The target is eukaryotic translation initiation factor 3 subunit M (eif3m) from Schizosaccharomyces pombe.

Target sequence: DDEQSFAFLLEAVKMDNSTADEAVRELVQRAVNSPKYFFFDDIVTLPPVQQLEQSTLQLLGILSGGMTDDYVSWVAENHAHCQHQKFDEDAIARKMKLLTIASLATQAPNNTLSYGDVAKSLKIDENEVELWIIDVIRAGLVEGRMSQLTKTLSIHRSSY

Starting antibody Fv, with its heavy chain (HC) and light chain (LC) each numbered sequentially: VH: EVTLKESGPALVKPTQTLTLTCTFSGFSLSDRNVAVGWIRQPPGKALEWLANIHWNDDKYYNPSLKNRLTISKDTSKNQVVLTMTNMDPVDTATYYCARLDFGYMDVWGQGTMVTVSS VL: DIQMTQSPSSLSASVGDRVTITCLASEDIYSALAWYQQKPGKAPKLLIYAASSLQSGVPSRFSGSGSGTDYTLTISSLQPEDFATYYCQQSYAMPHTFGGGTKVEIK

All structures and binding effects described here are computed predictions rather than measurements.

What happens when HC N33L puts leucine into CDR-H1?

Prediction: The effect is strongly negative, and the starting design remains the parent. HC N33 hydrogen-bonds to target D69 and rests against D69 and V72, whereas the mutant cannot be placed reliably on the target. Leucine is similar in size but nonpolar, which probably makes it a poor neighbor for the aspartate.

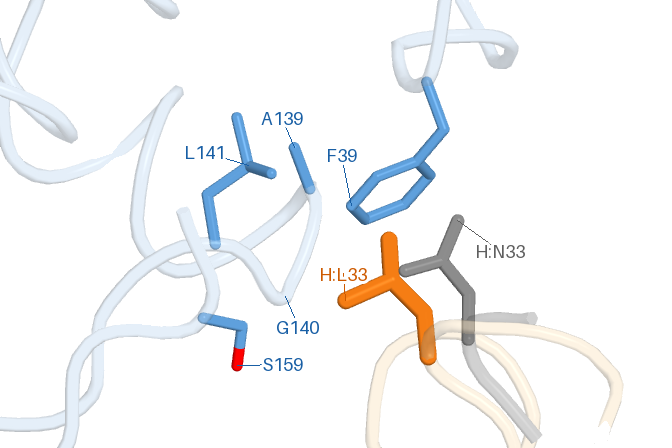
HC N33L near target F39, A139 and L141, with the parent overlaid on the mutant's pose, the old side chain gray, the new one orange and target residues blue. In every panel, a dashed line is a polar contact in that particular model; the description keeps to bonds found in a majority of the models.

How does HC W55T, in CDR-H2, compare with the parent?

Prediction: It has a large negative effect and is dropped. The tryptophan lies against target D69 and D70 and hydrogen-bonds to S73. With threonine, no dependable binding mode emerges, presumably because so short a side chain cannot span this stretch of helix.

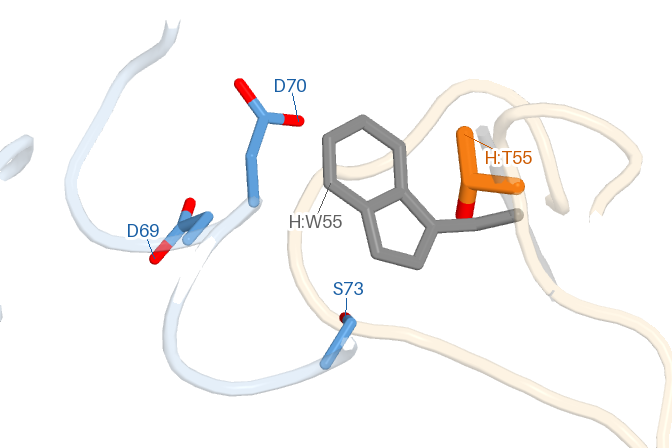
HC W55T with target D69, D70 and S73.

What does LC M94I do in CDR-L3?

Prediction: The effect is positive, and this mutant becomes the parent. Methionine and isoleucine both merely graze target E77, so the contacts do not explain the gain.

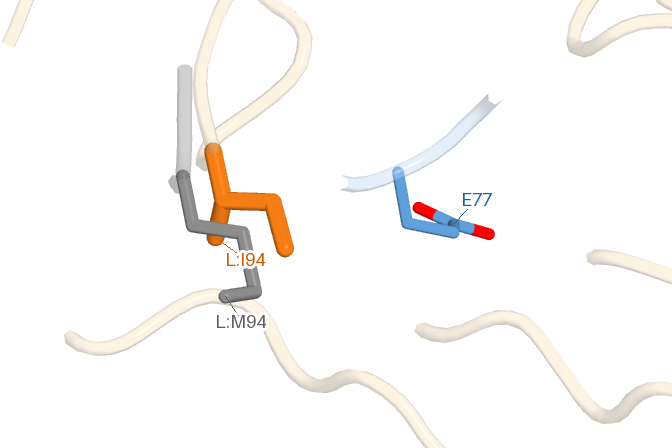
LC M94I beside target E77.

What if HC N33R brings a positive charge to CDR-H1?

Prediction: The effect is about neutral, so the parent stays. The arginine keeps asparagine's contact with target D69, loses the one with V72 and sits near the like charge of target K123. Next door, HC R32 loses its salt bridge to target D69 and leans on D70, while HC H54 gains a hydrogen bond to target S73. These changes may roughly cancel.

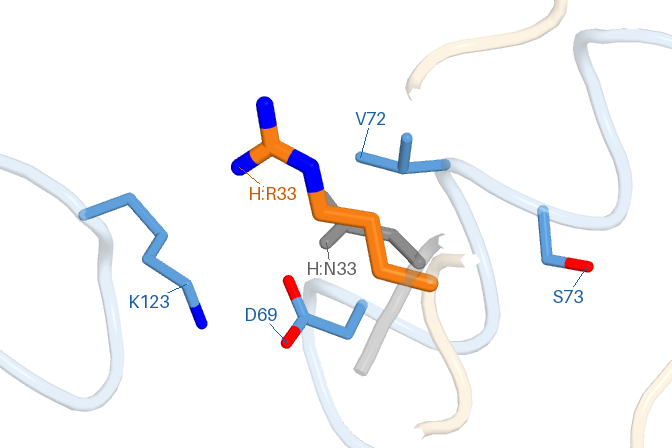
HC N33R among target D69, V72, S73 and K123.

What follows when HC Y60F removes a hydroxyl from CDR-H2?

Prediction: A strongly negative effect follows, and tyrosine is retained. HC Y60 sits against target E77, but the mutant's placement is uncertain. The hydroxyl may suit the polar surroundings of that glutamate, although the parent shows no hydrogen bond from it to the target that would account for so large a loss.

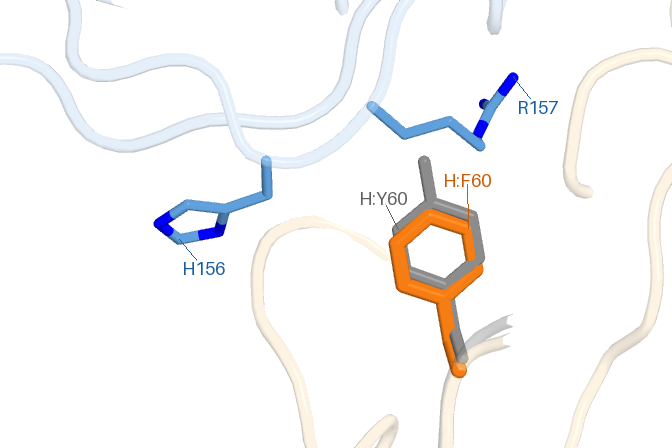
HC Y60F near target H156 and R157, with the parent overlaid on the mutant's pose.

How does the design fare when HC N33G removes a side chain entirely?

Prediction: The effect is positive, and glycine is carried forward. Where asparagine pressed against target D69 and V72, glycine only brushes D69 and S73. Target D69 also loses its salt bridge with HC R32 and its packing with HC W55. These lost contacts do not explain an improvement, but glycine may let the loop adopt a more comfortable shape.

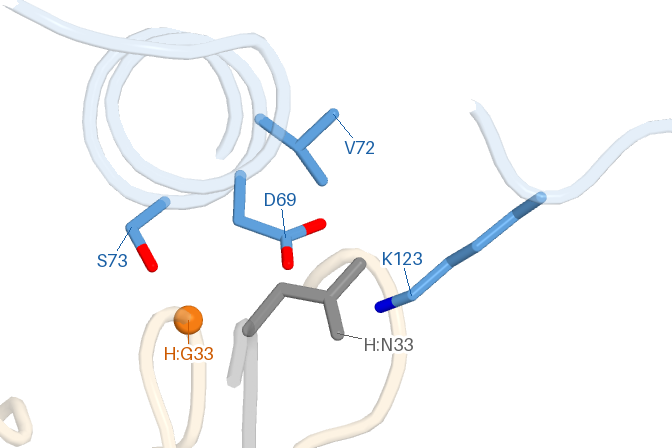
HC N33G with target D69, V72, S73 and K123.

What comes of LC A32Y, which adds an aromatic ring to CDR-L1?

Prediction: This substitution has a positive effect and joins the parent. Alanine scarcely reaches target H79, whereas tyrosine lies against it and hydrogen-bonds to both H79 and E89. The ring seems to fill unused space while delivering its hydroxyl to polar partners. Elsewhere, HC R32 and HC W55 regain their lost contacts with target D69, and HC R32 adds a backbone hydrogen bond to target K123.

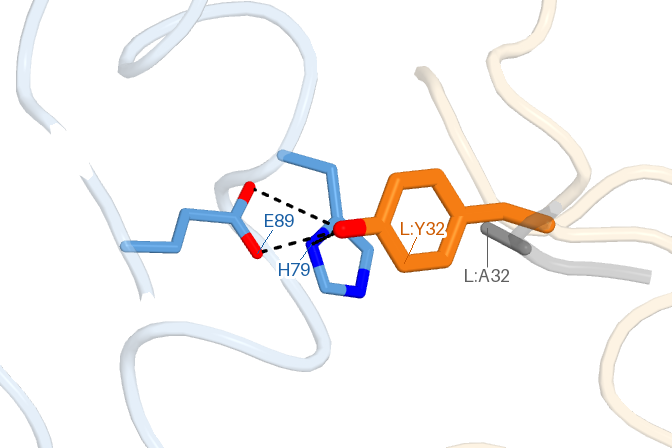
LC A32Y with target H79 and E89.

What is the result of exchanging one ring for another with LC Y92H in CDR-L3?

Prediction: The effect is negative, and the parent is unchanged. Histidine preserves the backbone-to-backbone hydrogen bond with target A80 and the packing against A80 and Q83, but loses tyrosine's contact with H79. The smaller ring probably covers this patch less well. New contacts from HC R32 to target M67 and from HC N56 to target D70 apparently do not compensate.

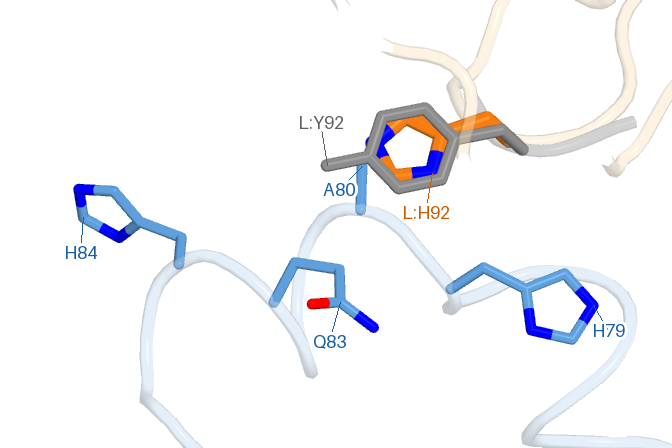
LC Y92H with target H79, A80, Q83 and H84.

How does LC H96D, also in CDR-L3, affect the design?

Prediction: Its effect is strongly negative, so it is set aside. LC H96 hydrogen-bonds to target E77, and the mutant yields no trustworthy model of the complex. Aspartate would face that glutamate with another negative charge, making repulsion a likely cause.

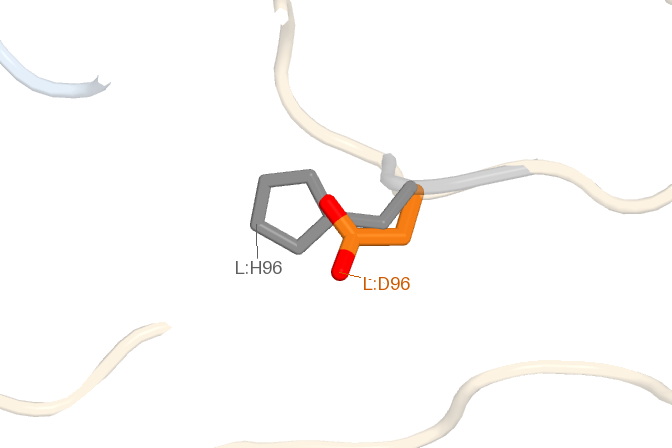
LC H96D, with the parent overlaid on the mutant's pose.

What do HC R32H, LC A93V and LC H96F do together?

Prediction: Their combined effect is large and negative, and none is kept. In the parent, HC R32 forms salt bridges with target D69 and D70, LC A93 lightly touches target A80, and LC H96 hydrogen-bonds to target E77. The mutant has no reliable docked arrangement. Histidine is mostly uncharged and phenylalanine's ring cannot donate a hydrogen bond, so both acidic sites may lose a partner, but no single substitution can be blamed.

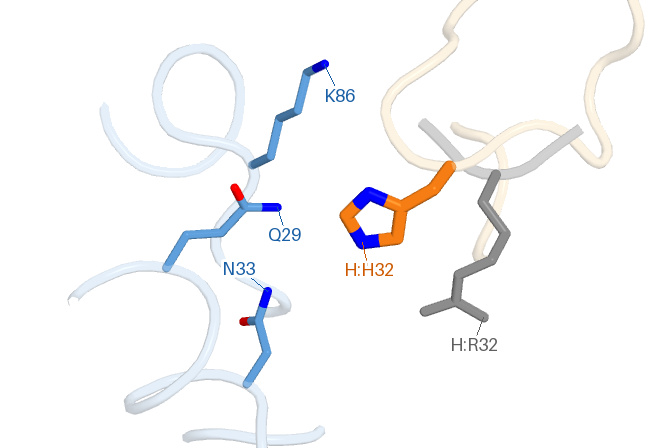
HC R32H near target Q29, N33 and K86, with the parent overlaid on the mutant's pose.

And what of combining HC H54Y, HC F102L and LC H96R?

Prediction: The effect is slightly positive, and all three pass into the parent. HC Y54 keeps histidine's packing against target S73 and E77, along with its hydrogen bond to E77. In CDR-H3, HC L102 only skims target V72 and A76, where phenylalanine rested on V72. LC R96 replaces a hydrogen bond to target E77 with a salt bridge, while HC N52 loses its packing there. The charge pairing may offset the looser packing, though the three contributions cannot be separated.

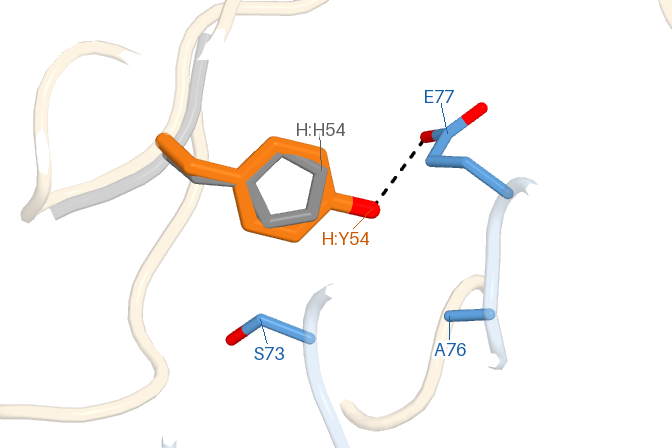
HC H54Y with target S73, A76 and E77.

What happens when HC G33Y adds an aromatic ring to CDR-H1?

Prediction: The effect is strongly negative, and glycine stays. Tyrosine makes more contact than glycine, lying against target D69, V72 and K123. However, HC R32 loses its salt bridges to target D69 and D70 and instead hydrogen-bonds to the backbone of K120 and S121. The ring appears to displace its neighbor from more valuable interactions.

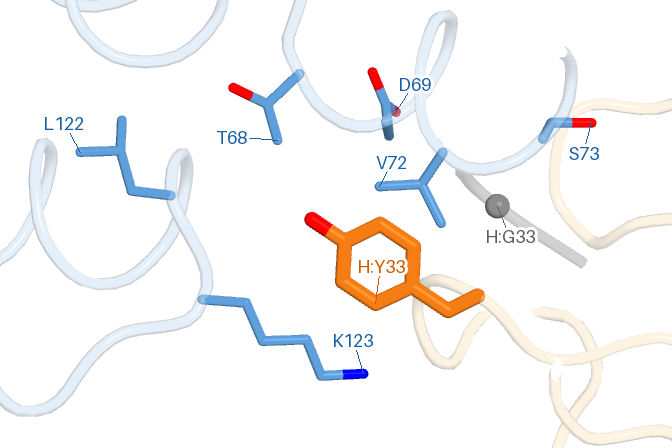
HC G33Y with target D69, V72, S73 and K123.

Where does LC R96E, a charge reversal, leave the design?

Prediction: With a large negative effect, this mutant falls far behind the parent, which keeps arginine. Glutamate cannot replace the salt bridge to target E77, and the complex is no longer modelled with confidence. As with aspartate at this position, the likely trouble is one acid facing another.

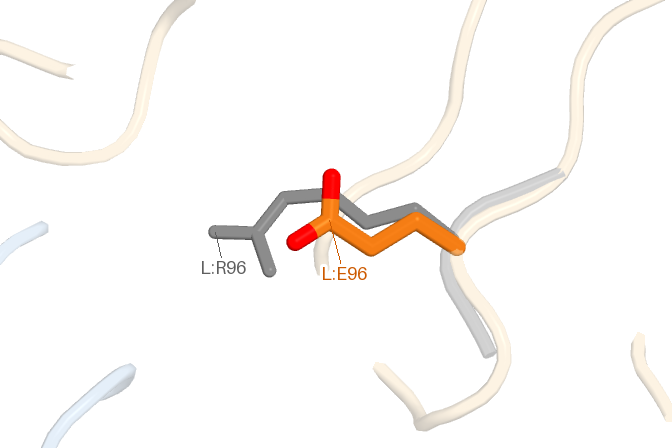
LC R96E, with the parent overlaid on the mutant's pose.

How do LC Y30N and LC I94Y fare as a pair?

Prediction: The effect is strongly negative, and neither is adopted. LC Y30 rests on target Q83 and LC I94 grazes target E77, but neither replacement holds a consistent contact. LC Y92 also comes away from target Q83, and HC R32 loses its backbone hydrogen bond to target K123. New contacts from HC R32 to target M67 and from LC R96 to the backbone of target A76 do not rescue the mutant. Uncovering Q83 may be the main cost, though either substitution could be responsible.

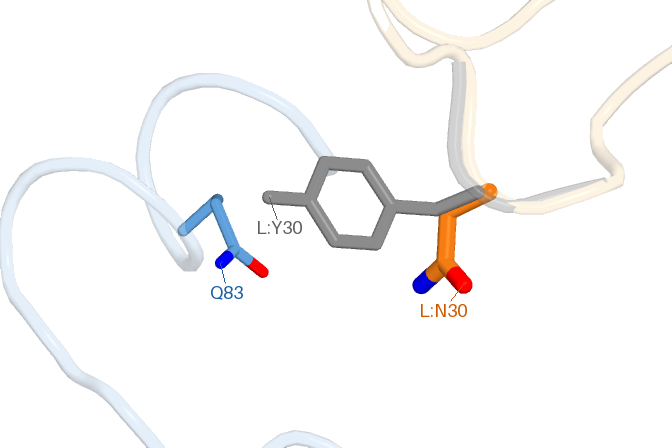
LC Y30N beside target Q83.

The best design overall carries HC N33G, H54Y and F102L with LC A32Y, M94I and H96R. Relative to the start, their predicted effect is strongly positive, and the interface is modelled with confidence.

Final sequence: VH: EVTLKESGPALVKPTQTLTLTCTFSGFSLSDRGVAVGWIRQPPGKALEWLANIYWNDDKYYNPSLKNRLTISKDTSKNQVVLTMTNMDPVDTATYYCARLDLGYMDVWGQGTMVTVSS VL: DIQMTQSPSSLSASVGDRVTITCLASEDIYSYLAWYQQKPGKAPKLLIYAASSLQSGVPSRFSGSGSGTDYTLTISSLQPEDFATYYCQQSYAIPRTFGGGTKVEIK

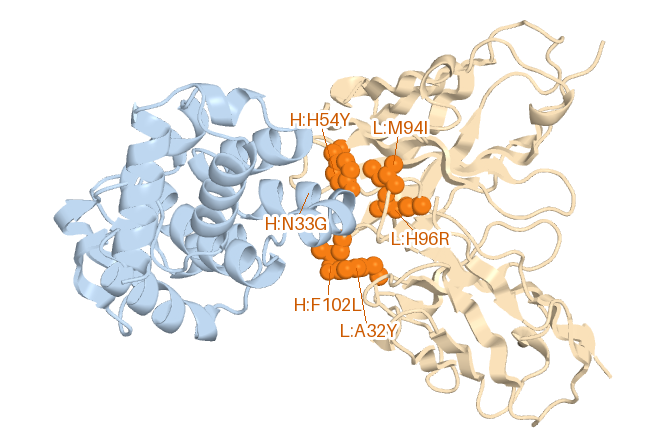
The whole final complex, with the target pale blue, the binder pale orange and side chains that differ from the start as orange spheres.

The predictions favor a binder that meets this largely helical, acidic surface with positive charges and aromatic side chains capable of hydrogen bonding. At target D69, D70 and S73, that means arginine at HC 32 and tryptophan at HC 55. Around target E77, it means a hydrogen-bond donor or positive charge at LC 96, hydrogen-bonding side chains at HC 52 and HC 54, and tyrosine rather than phenylalanine at HC 60. The target patch of H79, A80, Q83 and E89 suits tyrosines at LC 30, LC 32 and LC 92. Isoleucine is preferred to methionine at LC 94, for reasons the contacts leave open.

At HC 33, the predictions favor glycine, tolerate the polar asparagine and arginine, and disfavor the more hydrophobic leucine and tyrosine. They also argue against an acid at LC 96, smaller side chains at HC 55 or LC 92, and added packing that costs a neighbor its salt bridges.